The target is an RNA polymerase sigma-70 region 2 domain-containing protein from Eubacteriales, possibly just one domain of it.

Target sequence: MLAFYLSLIDSPEARTKFENIYYSYRSVMFHSANQVLHNAHDAEDIVADSFLAVINILDAIDSTDEDKHGI

Starting nanobody (both chains are numbered sequentially, with no antibody scheme): QVQLVESGGGLVQPGGSLRLSCAASGSIGSVRMSGWYRQAPGKQRELVAHIKSDGSTNYADSVKGRFTISRDNAKNTVYLQMNSLKPEDTAVYYCNEMYIVSLESLGGLPFFGVSWGQGTQVTVSS

Co-folded model of the target and the binder:
Amino acid sequence: MLAFYLSLIDSPEARTKFENIYYSYRSVMFHSANQVLHNAHDAEDIVADSFLAVINILDAIDSTDEDKHGI
Amino acid sequence: QVQLVESGGGLVQPGGSLRLSCAASGSIGSVRMSGWYRQAPGKQRELVAHIKSDGSTNYADSVKGRFTISRDNAKNTVYLQMNSLKPEDTAVYYCNEMYIVSLESLGGLPFFGVSWGQGTQVTVSS
């Protein structure tokens, strides 16, 4: 899945930021979702939606303000 | 905070129909998934159906062909049409909504939130 998300990100800086976010949160997001849903497929879907939202935020930051790359 | 209110439950004969409604209010963020779950006495809560923001649906095998989930975005309401009801469909039915929010505790990064309704009883008796 990480490779799929990275394929959606053009900027090398944004790809590095995303990798850090992914490794920091992927497991906790999945376990939290699965504790609610008790369905790994549904849990994977909401996790994927969350990371896609992260990508959209990273694109918006990159397109408008190079001086604010700090995460 | 999203508040959810279920309605439409009741007592119905086998073969009958009911339509459940789940009305959302409060701080409605970007909803990504809405679902119906059910819990019979002494059993774990199980998925009945969910609908994603892109309109795709998923159903438990036990309800396929009998139940239909739908959403009216203008009313912020999710429906479960239950046809050909059976005694084994007897349960408390809960709706939930999963939505993406920016969390200050994560520096404004998006995460998911979950809201559950209080439940509505469906009883199918012969």

All structures here are computed, and the effect of each edit is inferred from those predictions rather than measured.

Trial 1 makes G113L in the binder's CDR3, replacing a glycine that has no steady contact with the target. When introduced into this binder, G113L is predicted to impair binding. The variant has no reliable pose, so there are no new contacts to read. Glycine allows backbone angles that leucine disfavors, and the loop may need that freedom to place the neighboring F112 and V114 against the target. The starting design remains the best design so far.

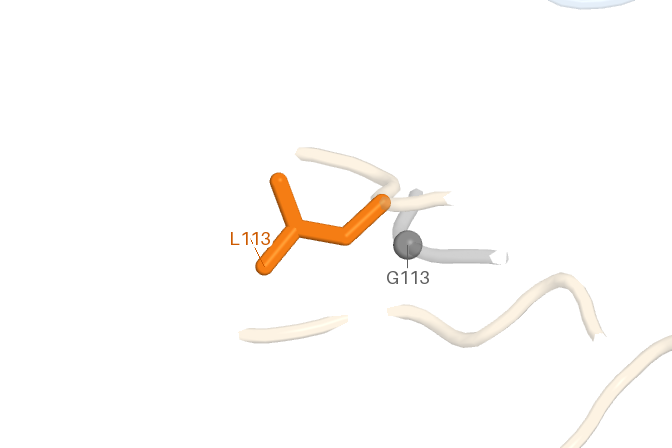
G113L, with no target residue near enough to draw; close-ups show the old side chain in gray, the new one in orange and target residues in blue. Dashes in these pictures mark polar contacts in a single prediction; a bond that most other predictions lack is treated as absent in the text.

Trial 2 makes F112A in CDR3, where the phenylalanine lies against the target's M29, S32, A33 and I46. For the F112A variant, we'd expect binding to be weaker than that of the best design so far. The prediction settles on no clear placement. A methyl group probably cannot cover the largely nonpolar helical surface that the aromatic ring spans. F112 stays.

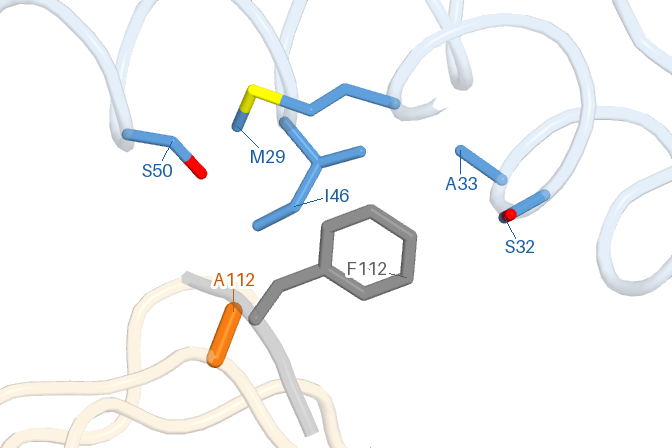
F112A, with the variant overlaid on the earlier pose, beside target M29, S32, A33, I46 and S50.

Trial 3 combines F111L and G113P, both in CDR3. F111 rests on the target's M29, while G113 has no lasting partner. If these edits go ahead, the best design so far is expected to remain the better binder. The variant's position on the target is uncertain, and the two effects cannot be separated. Still, both variants that replace G113 have fared worse, which fits a need for flexibility there. Neither edit is kept.

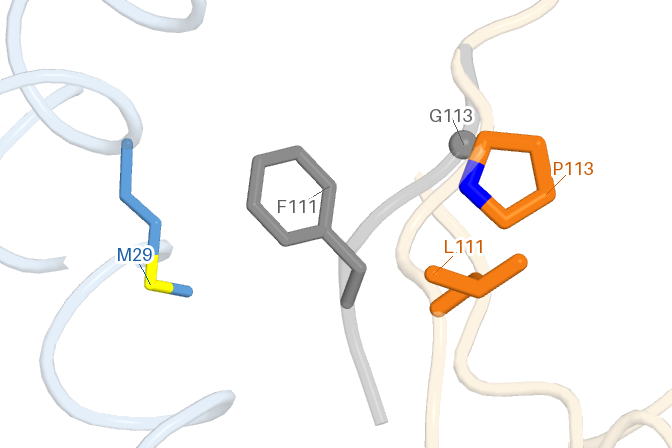
F111L and G113P, overlaid on the earlier pose, with target M29.

Trial 4 makes V114F, enlarging a CDR3 residue that touches the target's V36. Upon V114F, the complex is predicted to form about as readily as before. The tie carries some doubt, because the variant has no dependable pose and nothing shows whether the ring finds a partner. Extra bulk brings no evident benefit, and V114 is retained.

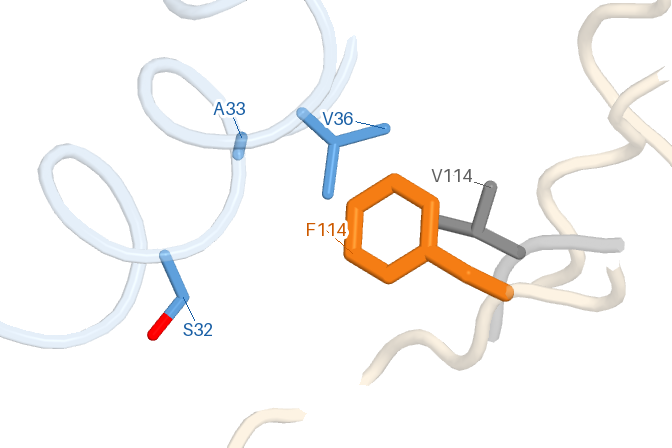
V114F near target S32, A33 and V36.

Trial 5 makes M33L in the binder's CDR1. The methionine only grazes the target's acidic D42 and D45. For the M33L variant, the predicted strength of binding grows by a large margin. The binder shifts on the target, and L33 now packs against the target's L37 and I46. In the new pose, binder R32 leaves target I46 and D49 for A53, binder N96 reaches target V36, and binder I100 gains target V54. The hydrogen bond from binder H50 to target D42 is lost.

The likely reason is that leucine, branched and less flexible than methionine, seats well against the target's aliphatic side chains, and that this packing outweighs the lost polar contact. Since the whole pose moves, the benefit may be spread across the interface. The M33L variant becomes the best design so far.

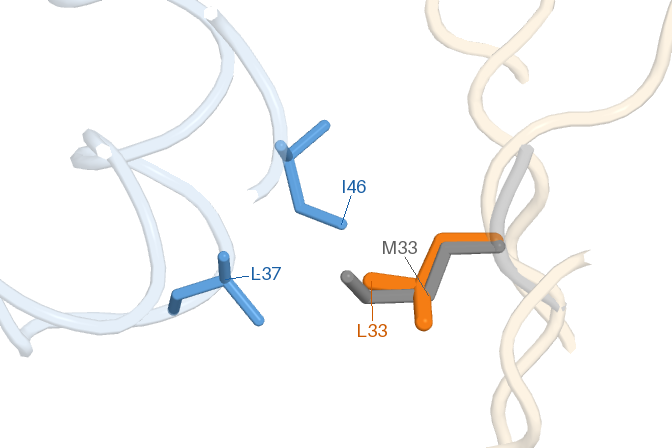
M33L, with the old binder overlaid on the new pose, beside target L37 and I46.

Trial 6 makes M98S in CDR3, where the methionine now lies across the target's A33, V36 and L37. M98S yields a binder predicted to grip the target far less firmly than the best design so far. No convincing pose emerges. Serine is short and polar, so it probably leaves this hydrophobic patch uncovered, right beside the spot where the binder's L33 sits. M98 stays.

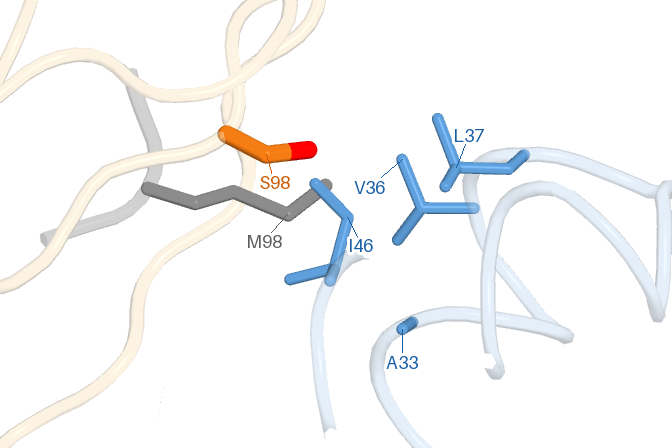
M98S beside target A33, V36, L37 and I46.

Trial 7 pairs L33E in CDR1 with P110I in CDR3. The binder's L33 contacts target L37 and I46, and its P110 contacts target I21 and V54. Introduced together, the edits are predicted to impair binding severely. The variant cannot be placed with confidence. Glutamate is a plausible culprit, since it would bring a negative charge onto a nonpolar patch near the target's D42 and D45. This trial isolates neither edit, however, so it says little about isoleucine at 110. Both are dropped.

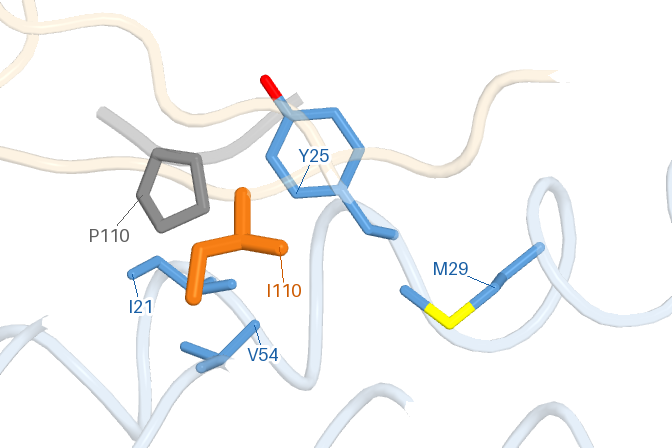
P110I, overlaid on the earlier pose, with target I21, Y25, M29 and V54.

Trial 8 makes S34G in CDR1, at a serine with no consistent contact with the target. For the S34G variant, we'd expect binding to be much weaker than that of the best design so far. Its pose is unresolved, and lost contacts do not explain the result. One possibility is that glycine loosens the backbone that positions the adjacent L33. S34 is kept.

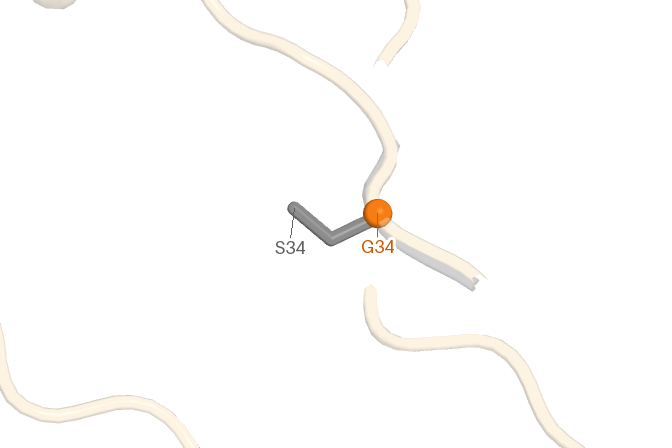
S34G, overlaid on the earlier pose, with no target residue close enough to draw.

Trial 9 makes P110W, at the CDR3 proline that sits against the target's I21 and V54. If P110W goes ahead, the best design so far is expected to be the better binder by a wide margin. No trustworthy pose is found. Tryptophan is hydrophobic, as these target residues are, but its double ring is probably too large for the space between them. The edit is discarded.

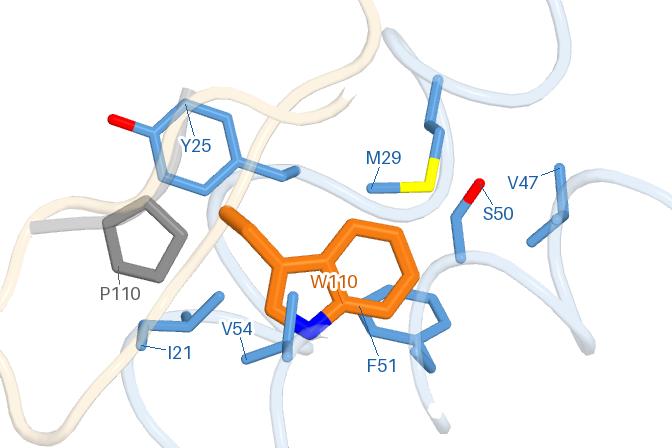
P110W, overlaid on the earlier pose, among target I21, Y25, M29, V47, S50, F51 and V54.

Trial 10 makes I100A in CDR3, trimming an isoleucine that touches the target's S50, V54 and I57. Upon I100A, the complex is predicted to form far less readily. The binder no longer has a well-defined position. Alanine presumably falls short of the helix that isoleucine packs against, giving up buried nonpolar surface. I100 stays.

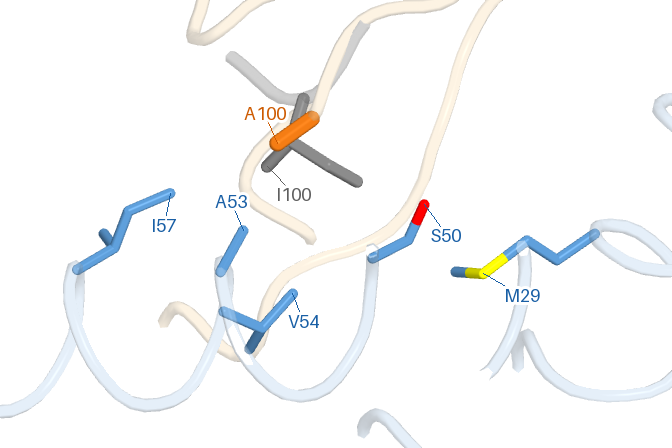
I100A, overlaid on the earlier pose, with target M29, S50, A53, V54 and I57.

Trial 11 makes L109Y in CDR3, where the leucine just brushes the target's I21. For the L109Y variant, the predicted strength of binding persists at about the same level. The tyrosine packs properly against I21, and binder K52 picks up a contact with target I46. In this pose, position 109 seems to lie at the rim of the interface, where a larger ring has room but adds little. More contact does not always mean a better prediction, and L109 is retained.

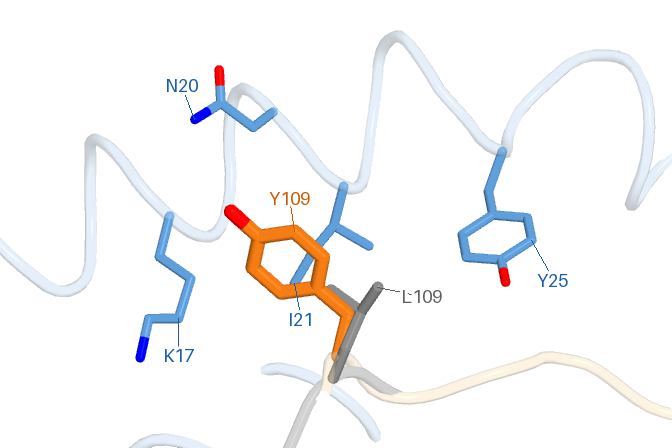
L109Y near target K17, N20, I21 and Y25.

Trial 12 makes L33F, at the CDR1 leucine that rests on the target's L37 and I46. L33F yields a binder predicted to grip the target less firmly than the best design so far. The ring keeps those partners and also meets target D42, but the pose moves. Binder Y37 gains a hydrogen bond to the backbone of target V36, binder K52 forms a salt bridge with target D42, and binder M98 reaches target I46. Meanwhile, packing that arrived with M33L disappears: binder R32 on target A53, N96 on V36, and I100 on V54.

The larger ring appears to push the binder out of its better seating, and the new polar contacts do not compensate. With methionine and phenylalanine both behind leucine, shape seems to matter here as well as hydrophobicity. L33 stays.

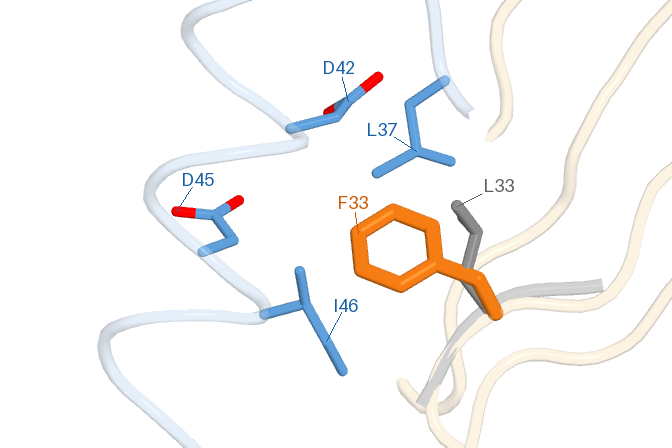
L33F, with the old binder overlaid on the new pose, beside target L37, D42, D45 and I46.

Trial 13 makes I100P, at the CDR3 isoleucine lying along the target's S50, V54 and I57. When introduced into this binder, I100P is predicted to impair binding greatly. There is no credible pose to inspect. Like alanine, proline lacks the reach of isoleucine, and it also restricts the backbone and removes an amide hydrogen, which could distort the loop. The edit is not kept.

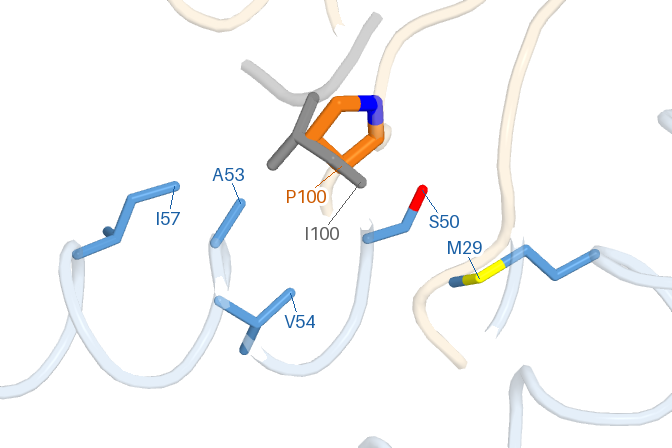
I100P, overlaid on the earlier pose, with target M29, S50, A53, V54 and I57.

Trial 14 combines L33V in CDR1 with I100Y in CDR3. The binder's L33 touches target L37 and I46, and its I100 touches target S50, V54 and I57. For this double variant, we'd expect binding to be far weaker than that of the best design so far. The prediction leaves its placement unclear. Valine may be too short at 33, tyrosine may be too bulky at 100, or both may be true. The trial cannot tell these apart, and neither edit is carried forward.

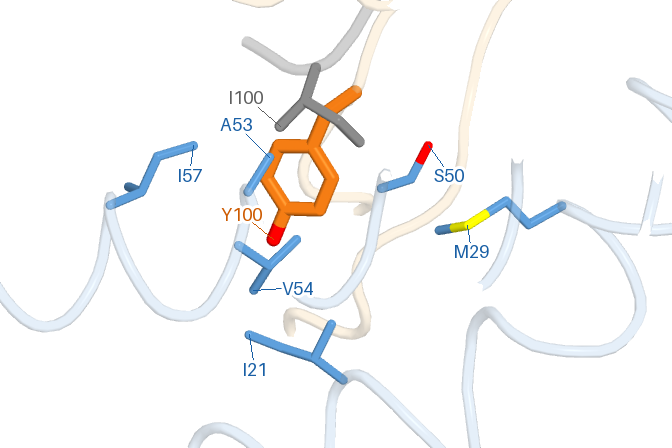
I100Y, overlaid on the earlier pose, with target I21, M29, S50, A53, V54 and I57.

Trial 15 makes M98V, at the CDR3 methionine covering the target's A33, V36 and L37. If M98V goes ahead, the best design so far is expected to remain much the better binder. Again no reliable pose results. Valine is nonpolar yet fares poorly, as serine does, so polarity alone is unlikely to explain the loss at this position. Both are shorter than methionine, which suggests that reaching the patch takes a long side chain. M98 stays.

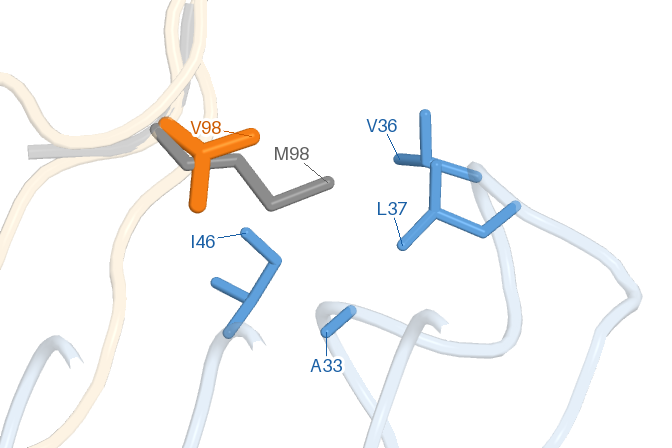
M98V, overlaid on the earlier pose, beside target A33, V36, L37 and I46.

Trial 16 makes P110V, at the CDR3 proline in contact with the target's I21 and V54. Upon P110V, the complex is predicted to form more readily. The valine keeps the contact with I21, though not with V54, and binder K52 gains target I46. These contacts hardly explain the improvement, as the same K52 contact brings no gain with L109Y. Valine may help by freeing the backbone from proline's ring while staying compact enough for a space that tryptophan seems to overfill. Its similarity to isoleucine also hints that L33E does the damage in trial 7, without proving it. The design with M33L and P110V is now the best design so far.

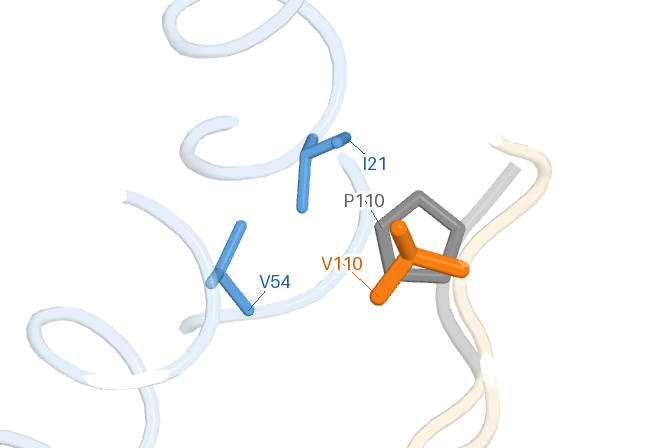
P110V with target I21 and V54.

Trial 17 pairs S102L with F111G, both in CDR3. S102 touches the target's I57, and F111 by now makes only glancing contact with the target's Y25. For this double variant, the predicted strength of binding grows. L102 packs against I57, while G111 remains barely in touch with Y25. The nearby binder residue L109 settles onto target I21, Y25 and M29, whereas binder R32 loses target A53 and binder F112 loses target S50.

Leucine is a more natural partner than serine for an isoleucine, and replacing a little-used ring with glycine may let the loop bend and bring L109 onto the target. Either edit or both could account for the gain. Both join the best design so far.

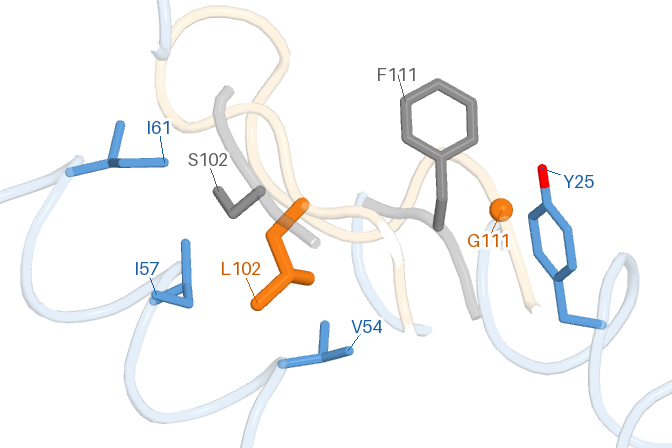
S102L and F111G with target Y25, V54, I57 and I61.

Trial 18 makes I100P in this updated background, where the binder's I100 contacts only the target's S50. I100P yields a binder predicted to grip the target far less firmly than the best design so far. As before, the variant has no clear pose. The loss is large even though the isoleucine now touches less of the target, which suggests that it also helps hold CDR3 in shape. I100 is retained.

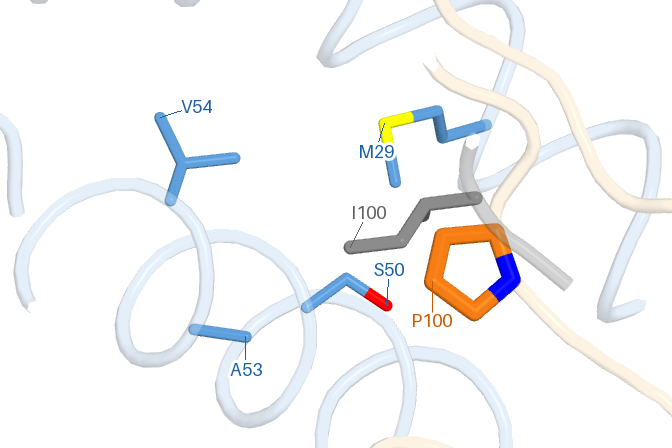
I100P with target M29, S50, A53 and V54.

The best design overall is the one from trial 17, carrying M33L, S102L, P110V and F111G. It is predicted to bind far better than the starting design, and its modelled interface is confident.

Final sequence: QVQLVESGGGLVQPGGSLRLSCAASGSIGSVRLSGWYRQAPGKQRELVAHIKSDGSTNYADSVKGRFTISRDNAKNTVYLQMNSLKPEDTAVYYCNEMYIVLLESLGGLVGFGVSWGQGTQVTVSS

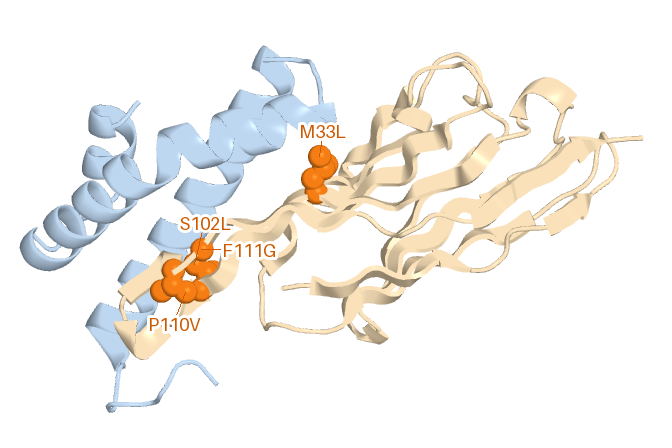
The whole final complex, with the target in pale blue, the binder in pale orange and the side chains that differ from the start as orange spheres.

Against this target, the predictions favor a binder that covers a mostly hydrophobic helical face with well-fitted nonpolar side chains. At one end, they favor leucine at binder position 33, against target L37 and I46, and the long methionine at 98, across target A33, V36 and L37. The binder's Y37, N96 and W116 gather around target V36, and its K52 rests on target I46. In the middle, the binder's aromatic F112 covers target M29 and S32, with V114 also on S32, and its I100 sits on target S50.

At the other end, the predictions favor a compact valine at binder position 110, whose backbone hydrogen-bonds to target Y25 in the final model, something proline's nitrogen could not do as a donor. They also favor L102 and G111 as a pair, with L102 on target I57 and L109 spread over target I21, Y25, M29 and V54. Binder E104 touches target I61. Target D49 provides a polar site, forming a salt bridge with binder R32 and a hydrogen bond with binder S53, though no trial tests those residues.

The predictions disfavor shortening the binder's side chains at 98, 100 or 112, proline at 100, large rings at 33 or 110, and probably a negative charge at 33. Larger rings at 109 or 114 bring no predicted gain. Binder S34 and G113 are best left alone, since changing them weakens predicted binding even though neither steadily touches the target.